Student: The target is an OmpA family protein from Flavobacterium soyae, possibly a single domain of it: MTDIIKYLKNVKNTSVLVAGHSDNVGNRDLNIALAQKRADFSKNYLIKNGIEASRIVTESKGPDEPIGDNMTSEGKASNRRTVITIK

The starting design is an 88-residue minibinder: MMRERLLAFIKEMGFEIEGEEWMTPEIYIVHVKIREGLHFSLFAHEKEEYKNNPFEVLVSRAGEKEFIFFVDMSLDELRMIVDRYQRQ

This is the structural model for those sequences.
């Protein structure tokens, strides 16, 4: 069981924001959709592991919030991510 | 298979394995401890469509309310990401 599932079962009544992100390769609108699918996948994973759906909100940031340099392989890998924030 | 590549990588890096499991019949996970307060969950996808970028890592740091999955990585990209967190 991943550490996030253990954490969320121990801290009830928290909101969970699941934000999908992409690198900048390819079409922007497709990357927004891809990032949403990543966020939705993570939400479904949490639900299957017993986290209440009402606690979870998903969103897509697409390629718009890079944390790495999209001109490098490491930077693109850093940008391809799902960020799960407990509020 | 991608599971075997992941396990060889973990052995090469010298990570302490805390557990391993199949998340689905096609996704394998190895949980490793890097040091106190820093853990990785490393994922390997076996589906053919992921053969060039089968790896993911969930980075877990003590006291953090933010969990980050880095996804769709080659082994080289996985190495770059984990090396960065080891140096911190």
């Amino acid at each position: 069981m991943t550490d996030i599932i253990k954490y969320l079962k121990n801290v009830k009544n928290t909101s969970v924001l699941v934000a999908g992100h992409s690198d900048n390769v390819g079409n922007r609108d497709l990357n927004i959709a891809l990032a949403q699918k990543r966020a939705d996948f993570s939400k479904n994973y949490l639900i299957k592991n017993g986290i209440e759906a009402s606690r979870i909100v998903t969103e897509s940031k697409g390629p718009d919030e890079p944390i790495g340099d999209n001109m490098t392989s490491e930077g693109k890998a850093s940008n391809r991510r799902t960020v799960i924030t407990i509020k | 298979m991608m599971r075997e590549r992941l396990l060889a990588f973990i052995k090469e890096m010298g990570f302490e394995i805390e557990g391993e499991e199949w998340m689905t019949p096609e996704i394998y996970i190895v949980h490793v401890k890097i040091r106190e307060g820093l853990h990785f969950s490393l994922f390997a996808h076996e589906k053919e469509e992921y053969k060039n970028n089968p790896f993911e890592v969930l980075v877990s740091r003590a006291g953090e309310k933010e969990f980050i999955f880095f996804v769709d990585m080659s082994l080289d990209e996985l190495r770059m990401i984990v090396d960065r967190y080891q140096r911190q």

Where do they meet?

Tutor: The binder's fifth strand pairs with the target strand running from R81 to I86, through backbone hydrogen bonds from binder K65, F67 and F69. The following loop meets target R38 and R80, and the binder's second helix lies against target S73, E74, A77 and S78. Other binder strands reach the target's N-terminus and Y45. All structures and outcomes here are computed, with no affinity measurements behind them. Each mutant changes the binder and is compared with the baseline, the best design so far.

Student: What does F67Q do?

Tutor: Predicted affinity is about the same. In the fifth strand, F67 rests against target I4, Y7 and I86. Glutamine keeps only I4 of these, but preserves the backbone hydrogen bond to target I84. A few contacts elsewhere also disappear. Strand pairing may matter more here than the ring.

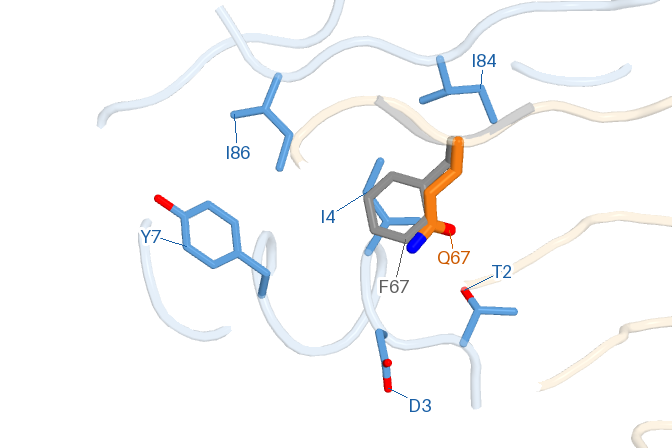
F67Q beside target I4, Y7, I84 and I86, with the old side chain gray, the new one orange and target residues blue. These views use one predicted model apiece and draw its polar contacts as dashes; the description keeps to bonds found in a majority of the models.

Student: And M80I, in the second helix?

Tutor: The modelled interaction hardly changes. Isoleucine leans on target E74 as methionine does, although binder I81 loses touch with target A77. A branched hydrophobic side chain seems an adequate substitute, and the baseline stays.

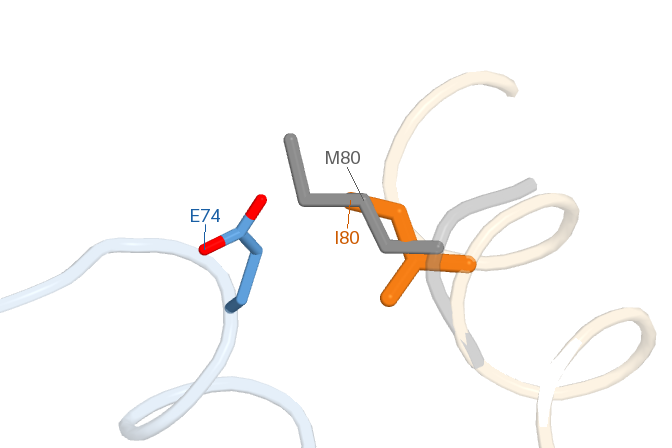
M80I next to target E74.

Student: What about E77Y in that helix?

Tutor: This mutant is a poorer predicted binder. E77 forms a hydrogen bond to target S73 and a salt bridge with target R80. Tyrosine touches S73 and A77 but makes neither polar bond, and binder I81 comes away from target A77 and S78. New contacts with target F41 and K48 apparently cannot compensate.

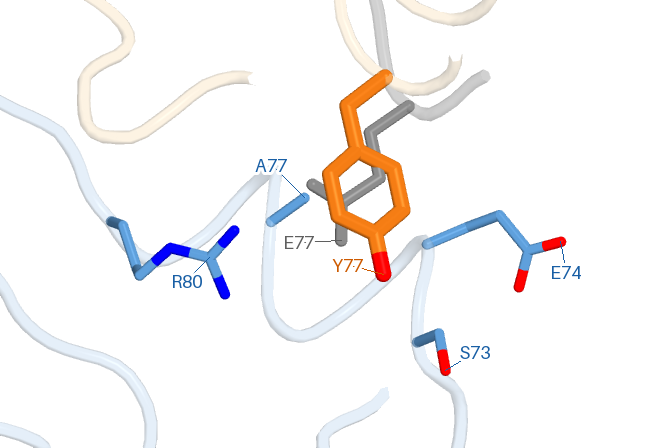
E77Y with target S73, E74, A77 and R80.

Student: How does D72P fare?

Tutor: The modelled interaction gets weaker. D72, in the loop after the fifth strand, has a salt bridge with target R38 and a hydrogen bond to target R80 involving the backbone. Proline only grazes R80, and binder I81 again loses its contacts. Proline has no charge or backbone NH and restricts the loop's shape, any of which could contribute.

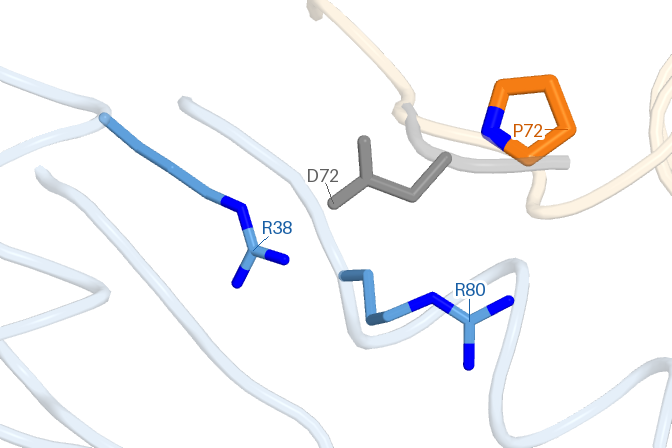
D72P with target R38 and R80.

Student: What happens with I81W?

Tutor: Predicted affinity is lower. From the second helix, I81 nestles against target A77 and S78, whereas tryptophan merely brushes S78. The large, flat ring probably cannot settle where the compact side chain fits.

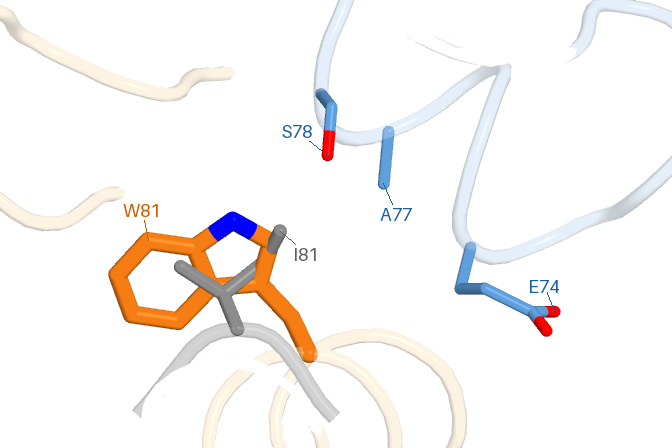
I81W near target E74, A77 and S78.

Student: And Y28L, in the second strand?

Tutor: That gives a better predicted binder, so Y28L enters the baseline. Neither tyrosine nor leucine makes a lasting contact with the target, so the contacts do not explain the gain. An effect on the binder's own fold is possible, but that is a guess.

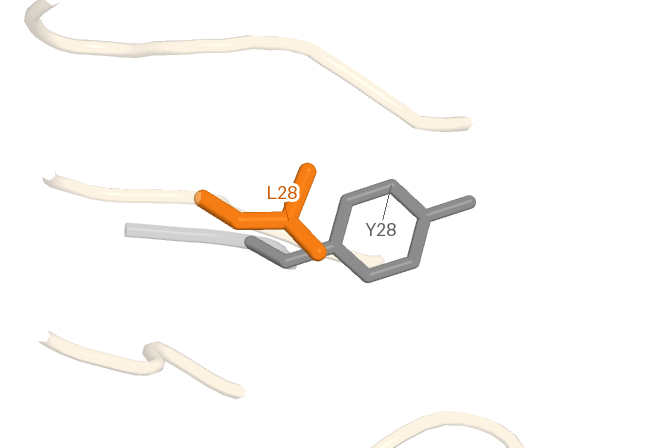
Y28L, with no target residue close enough to be drawn.

Student: With L28 in place, what does F70Y do?

Tutor: It leaves predicted affinity essentially level. F70, in the fifth strand, lies against target S78 and R81. Tyrosine keeps S78 and loses R81, so the added hydroxyl seems tolerated without offering anything. F70 stays.

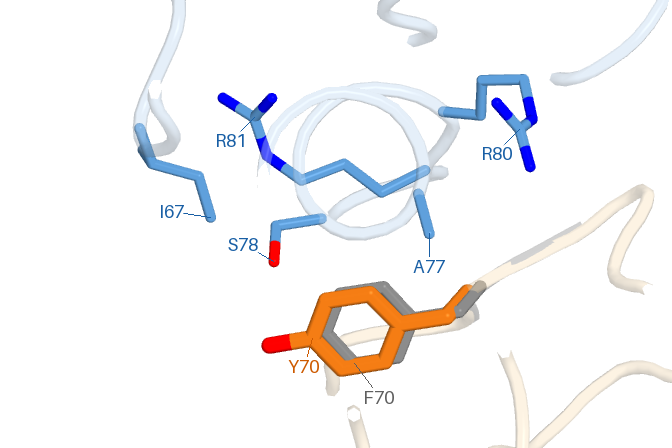
F70Y among target I67, A77, S78, R80 and R81.

Student: What about L58V, in the fourth strand?

Tutor: The mutant has lower predicted affinity. In the current baseline, L58 reaches target T2 and I4, while valine has no consistent target contact. Binder F67 also loses target D3, though binder F69 gains target I84. Valine is a carbon smaller and is probably too short to span the gap.

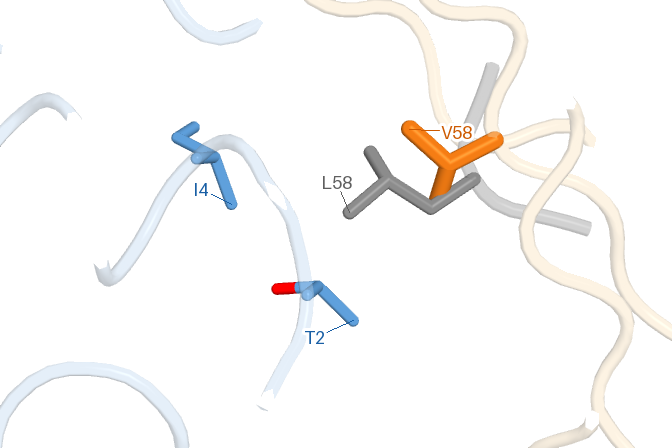
L58V with target T2 and I4.

Student: How about H31F?

Tutor: It is neither a better nor a poorer predicted binder. H31, in the second strand, touches target M1 and T2 and hydrogen-bonds to the M1 backbone. Phenylalanine cannot make that bond and retains only T2. This suggests that the bond to the target's very end contributes little.

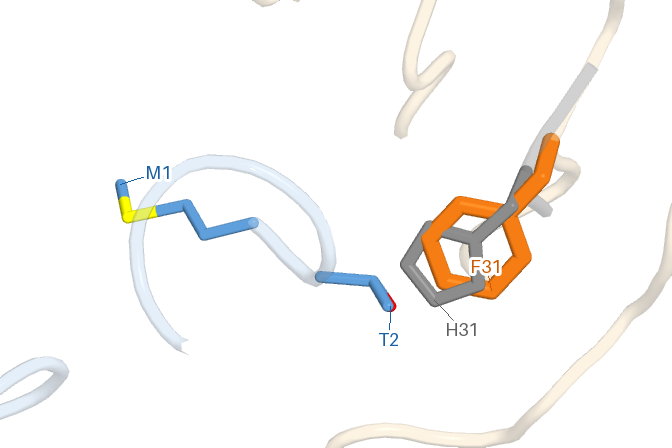
H31F with target M1 and T2.

Student: Back at position 67, what does F67Y do?

Tutor: The modelled interaction holds steady. Tyrosine keeps target D3, I4 and I86 and the backbone bond to I84, while losing Y7. Glutamine is also tolerated here, so the position appears permissive, with the I4 contact and strand pairing common to every version.

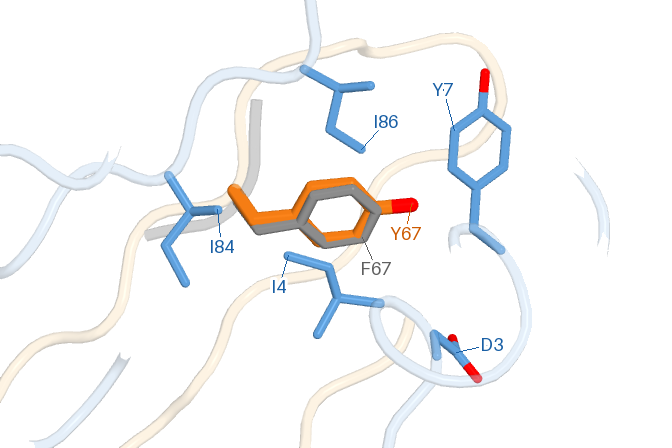
F67Y with target D3, I4, Y7, I84 and I86.

Student: And M80L?

Tutor: There is no real shift in predicted affinity. Leucine sits against target E74, just as methionine and isoleucine do. That contact seems indifferent to the exact shape of a medium-sized hydrophobic side chain.

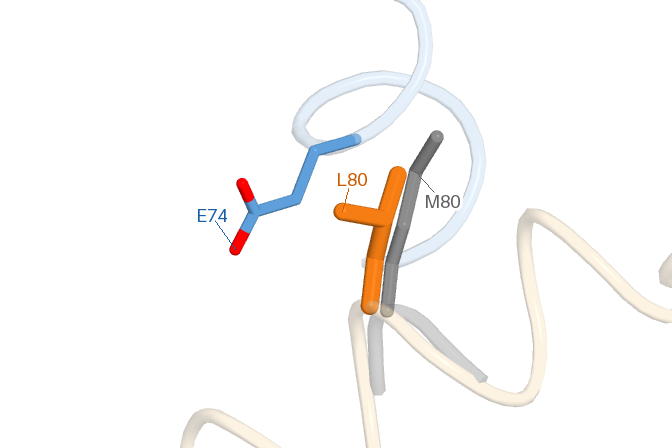
M80L next to target E74.

Student: What comes of E66M, in the fifth strand?

Tutor: It makes a comparable predicted binder. Glutamate and methionine both rest on target V83, suggesting that the contact needs the side chain's carbons rather than its charge. Binder F67 loses target D3 and binder R84 loses its hydrogen bond to target S78, without evident cost.

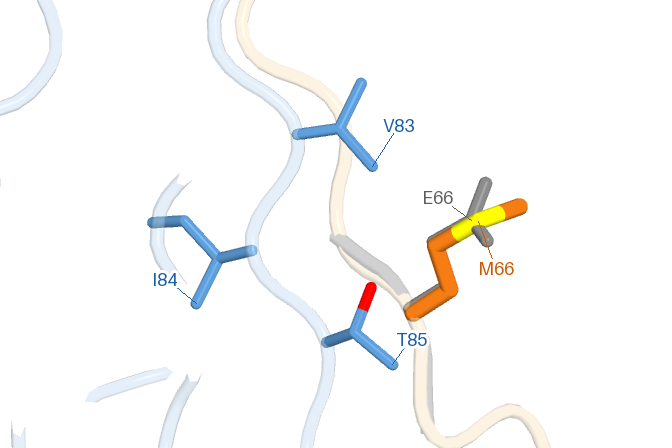
E66M beside target V83, I84 and T85.

Student: What does S60W do in the fourth strand?

Tutor: It weakens the modelled interaction. Tryptophan touches target D3 as serine does, but the surrounding contacts thin out: binder E21 loses its bond to target M1, L58 loses target T2, and F67 loses target D3. The bulky ring may be nudging the target's N-terminus away.

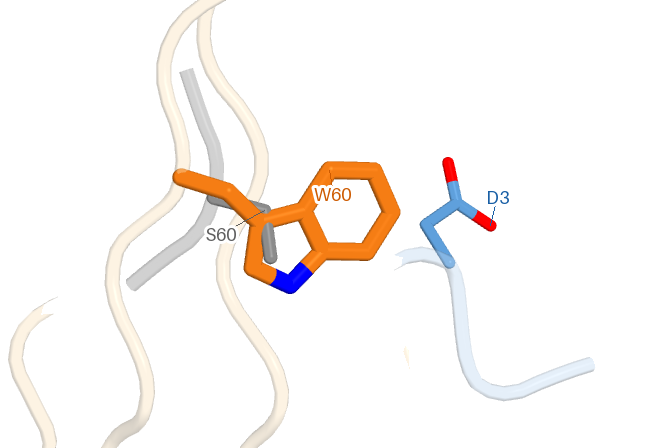
S60W next to target D3.

Student: And F70D?

Tutor: Predicted affinity is far lower. Where phenylalanine lies against target S78 and R81, aspartate only skims S78, R80 and R81, forming no salt bridge with either arginine. Binder F67 also loses target D3 and Y7. Since tyrosine is tolerated, this spot probably needs a broad ring surface, which a short, charged side chain cannot supply.

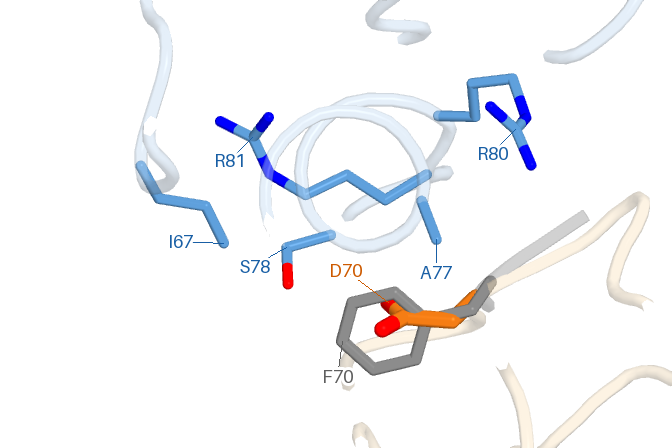
F70D among target I67, A77, S78, R80 and R81.

Student: What about its neighbor, with V71F?

Tutor: The modelled interaction gets stronger, and V71F joins Y28L in the baseline. Valine, at the start of the loop, touches target R38 and R80 and shares a backbone hydrogen bond with R80. Phenylalanine keeps these, adds further hydrogen bonding to R80, and extends to target F41, R81 and T82. Binder F43 and E56 now meet target F41, and M23 meets target K48, while contacts with target M1 and T2 fall away. The ring probably fills space that valine leaves open, with arginine and aromatic neighbors that suit it.

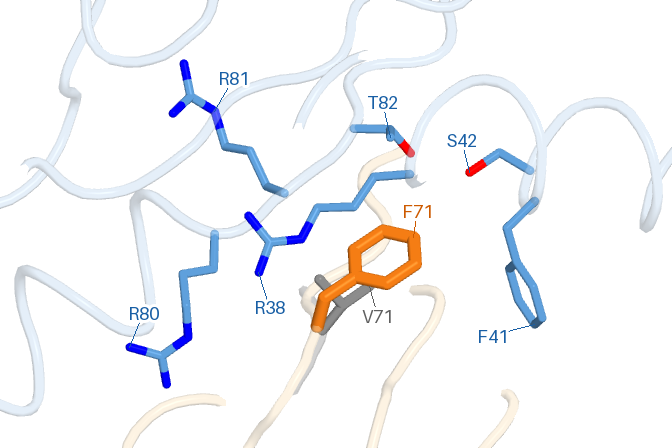
V71F among target R38, F41, S42, R80, R81 and T82.

Student: How does W22Y compare with that baseline?

Tutor: Predicted affinity barely moves. W22, in the first strand, has no persistent target contact, and tyrosine only just reaches target K48. The position seems peripheral, so W22 stays.

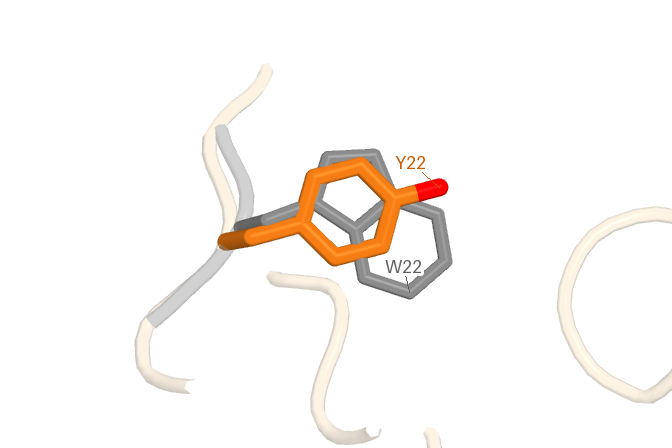
W22Y, with no target residue near enough to appear.

Student: And F70Y, now that F71 is next door?

Tutor: Once more the modelled interaction is much the same. Tyrosine keeps target S78 and gives up R81, and binder F69 loses target Y45. Either ring serves in both settings, and the baseline keeps F70.

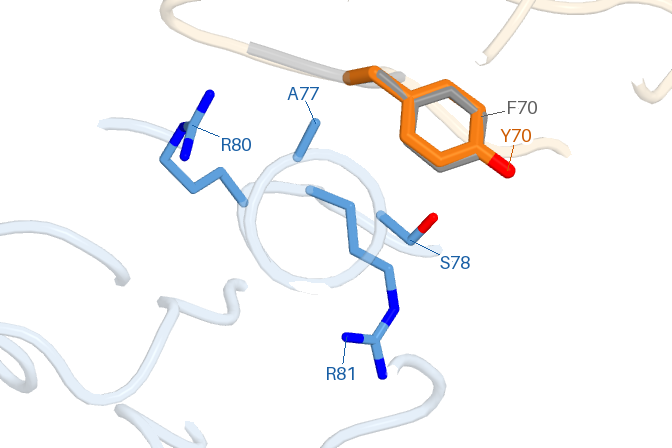
F70Y with target A77, S78, R80 and R81.

Student: Which design comes out best overall?

Tutor: The one carrying Y28L and V71F, a far better predicted binder than the start, with a confidently modelled interface: MMRERLLAFIKEMGFEIEGEEWMTPEILIVHVKIREGLHFSLFAHEKEEYKNNPFEVLVSRAGEKEFIFFFDMSLDELRMIVDRYQRQ

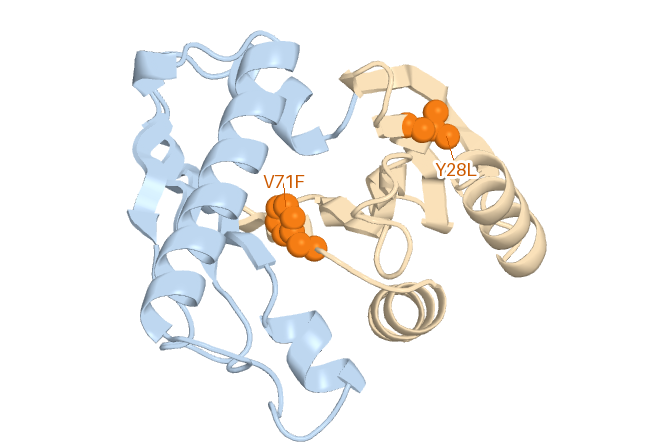
The final complex, with the target pale blue, the binder pale orange, and the side chains changed by Y28L and V71F as orange spheres.

Student: So what does this target want from a binder?

Tutor: The predictions favor a strand paired with target T82, I84 and I86, followed by a loop gripping R38 and R80. On the binder, they favor an aromatic ring at 70 against target S78, phenylalanine at 71 reaching target F41, and acidic residues at 72 and 77 for target R38 and R80. A compact hydrophobic residue suits 81. Binder M23, F43 and F69 help cover target F41 and Y45, though no mutant tests them. Leucine is preferred to tyrosine at 28, for reasons the contacts do not reveal.

Positions 22, 31, 66, 67 and 80 accept the alternatives tried. The predictions argue against aspartate at 70 above all, and also against proline at 72, tyrosine at 77 and tryptophan at 60 or 81. Shortening L58 is unfavorable too, at least before F71 is present. Added bulk is favored where it finds new target surface while preserving the strand pairing and salt bridges.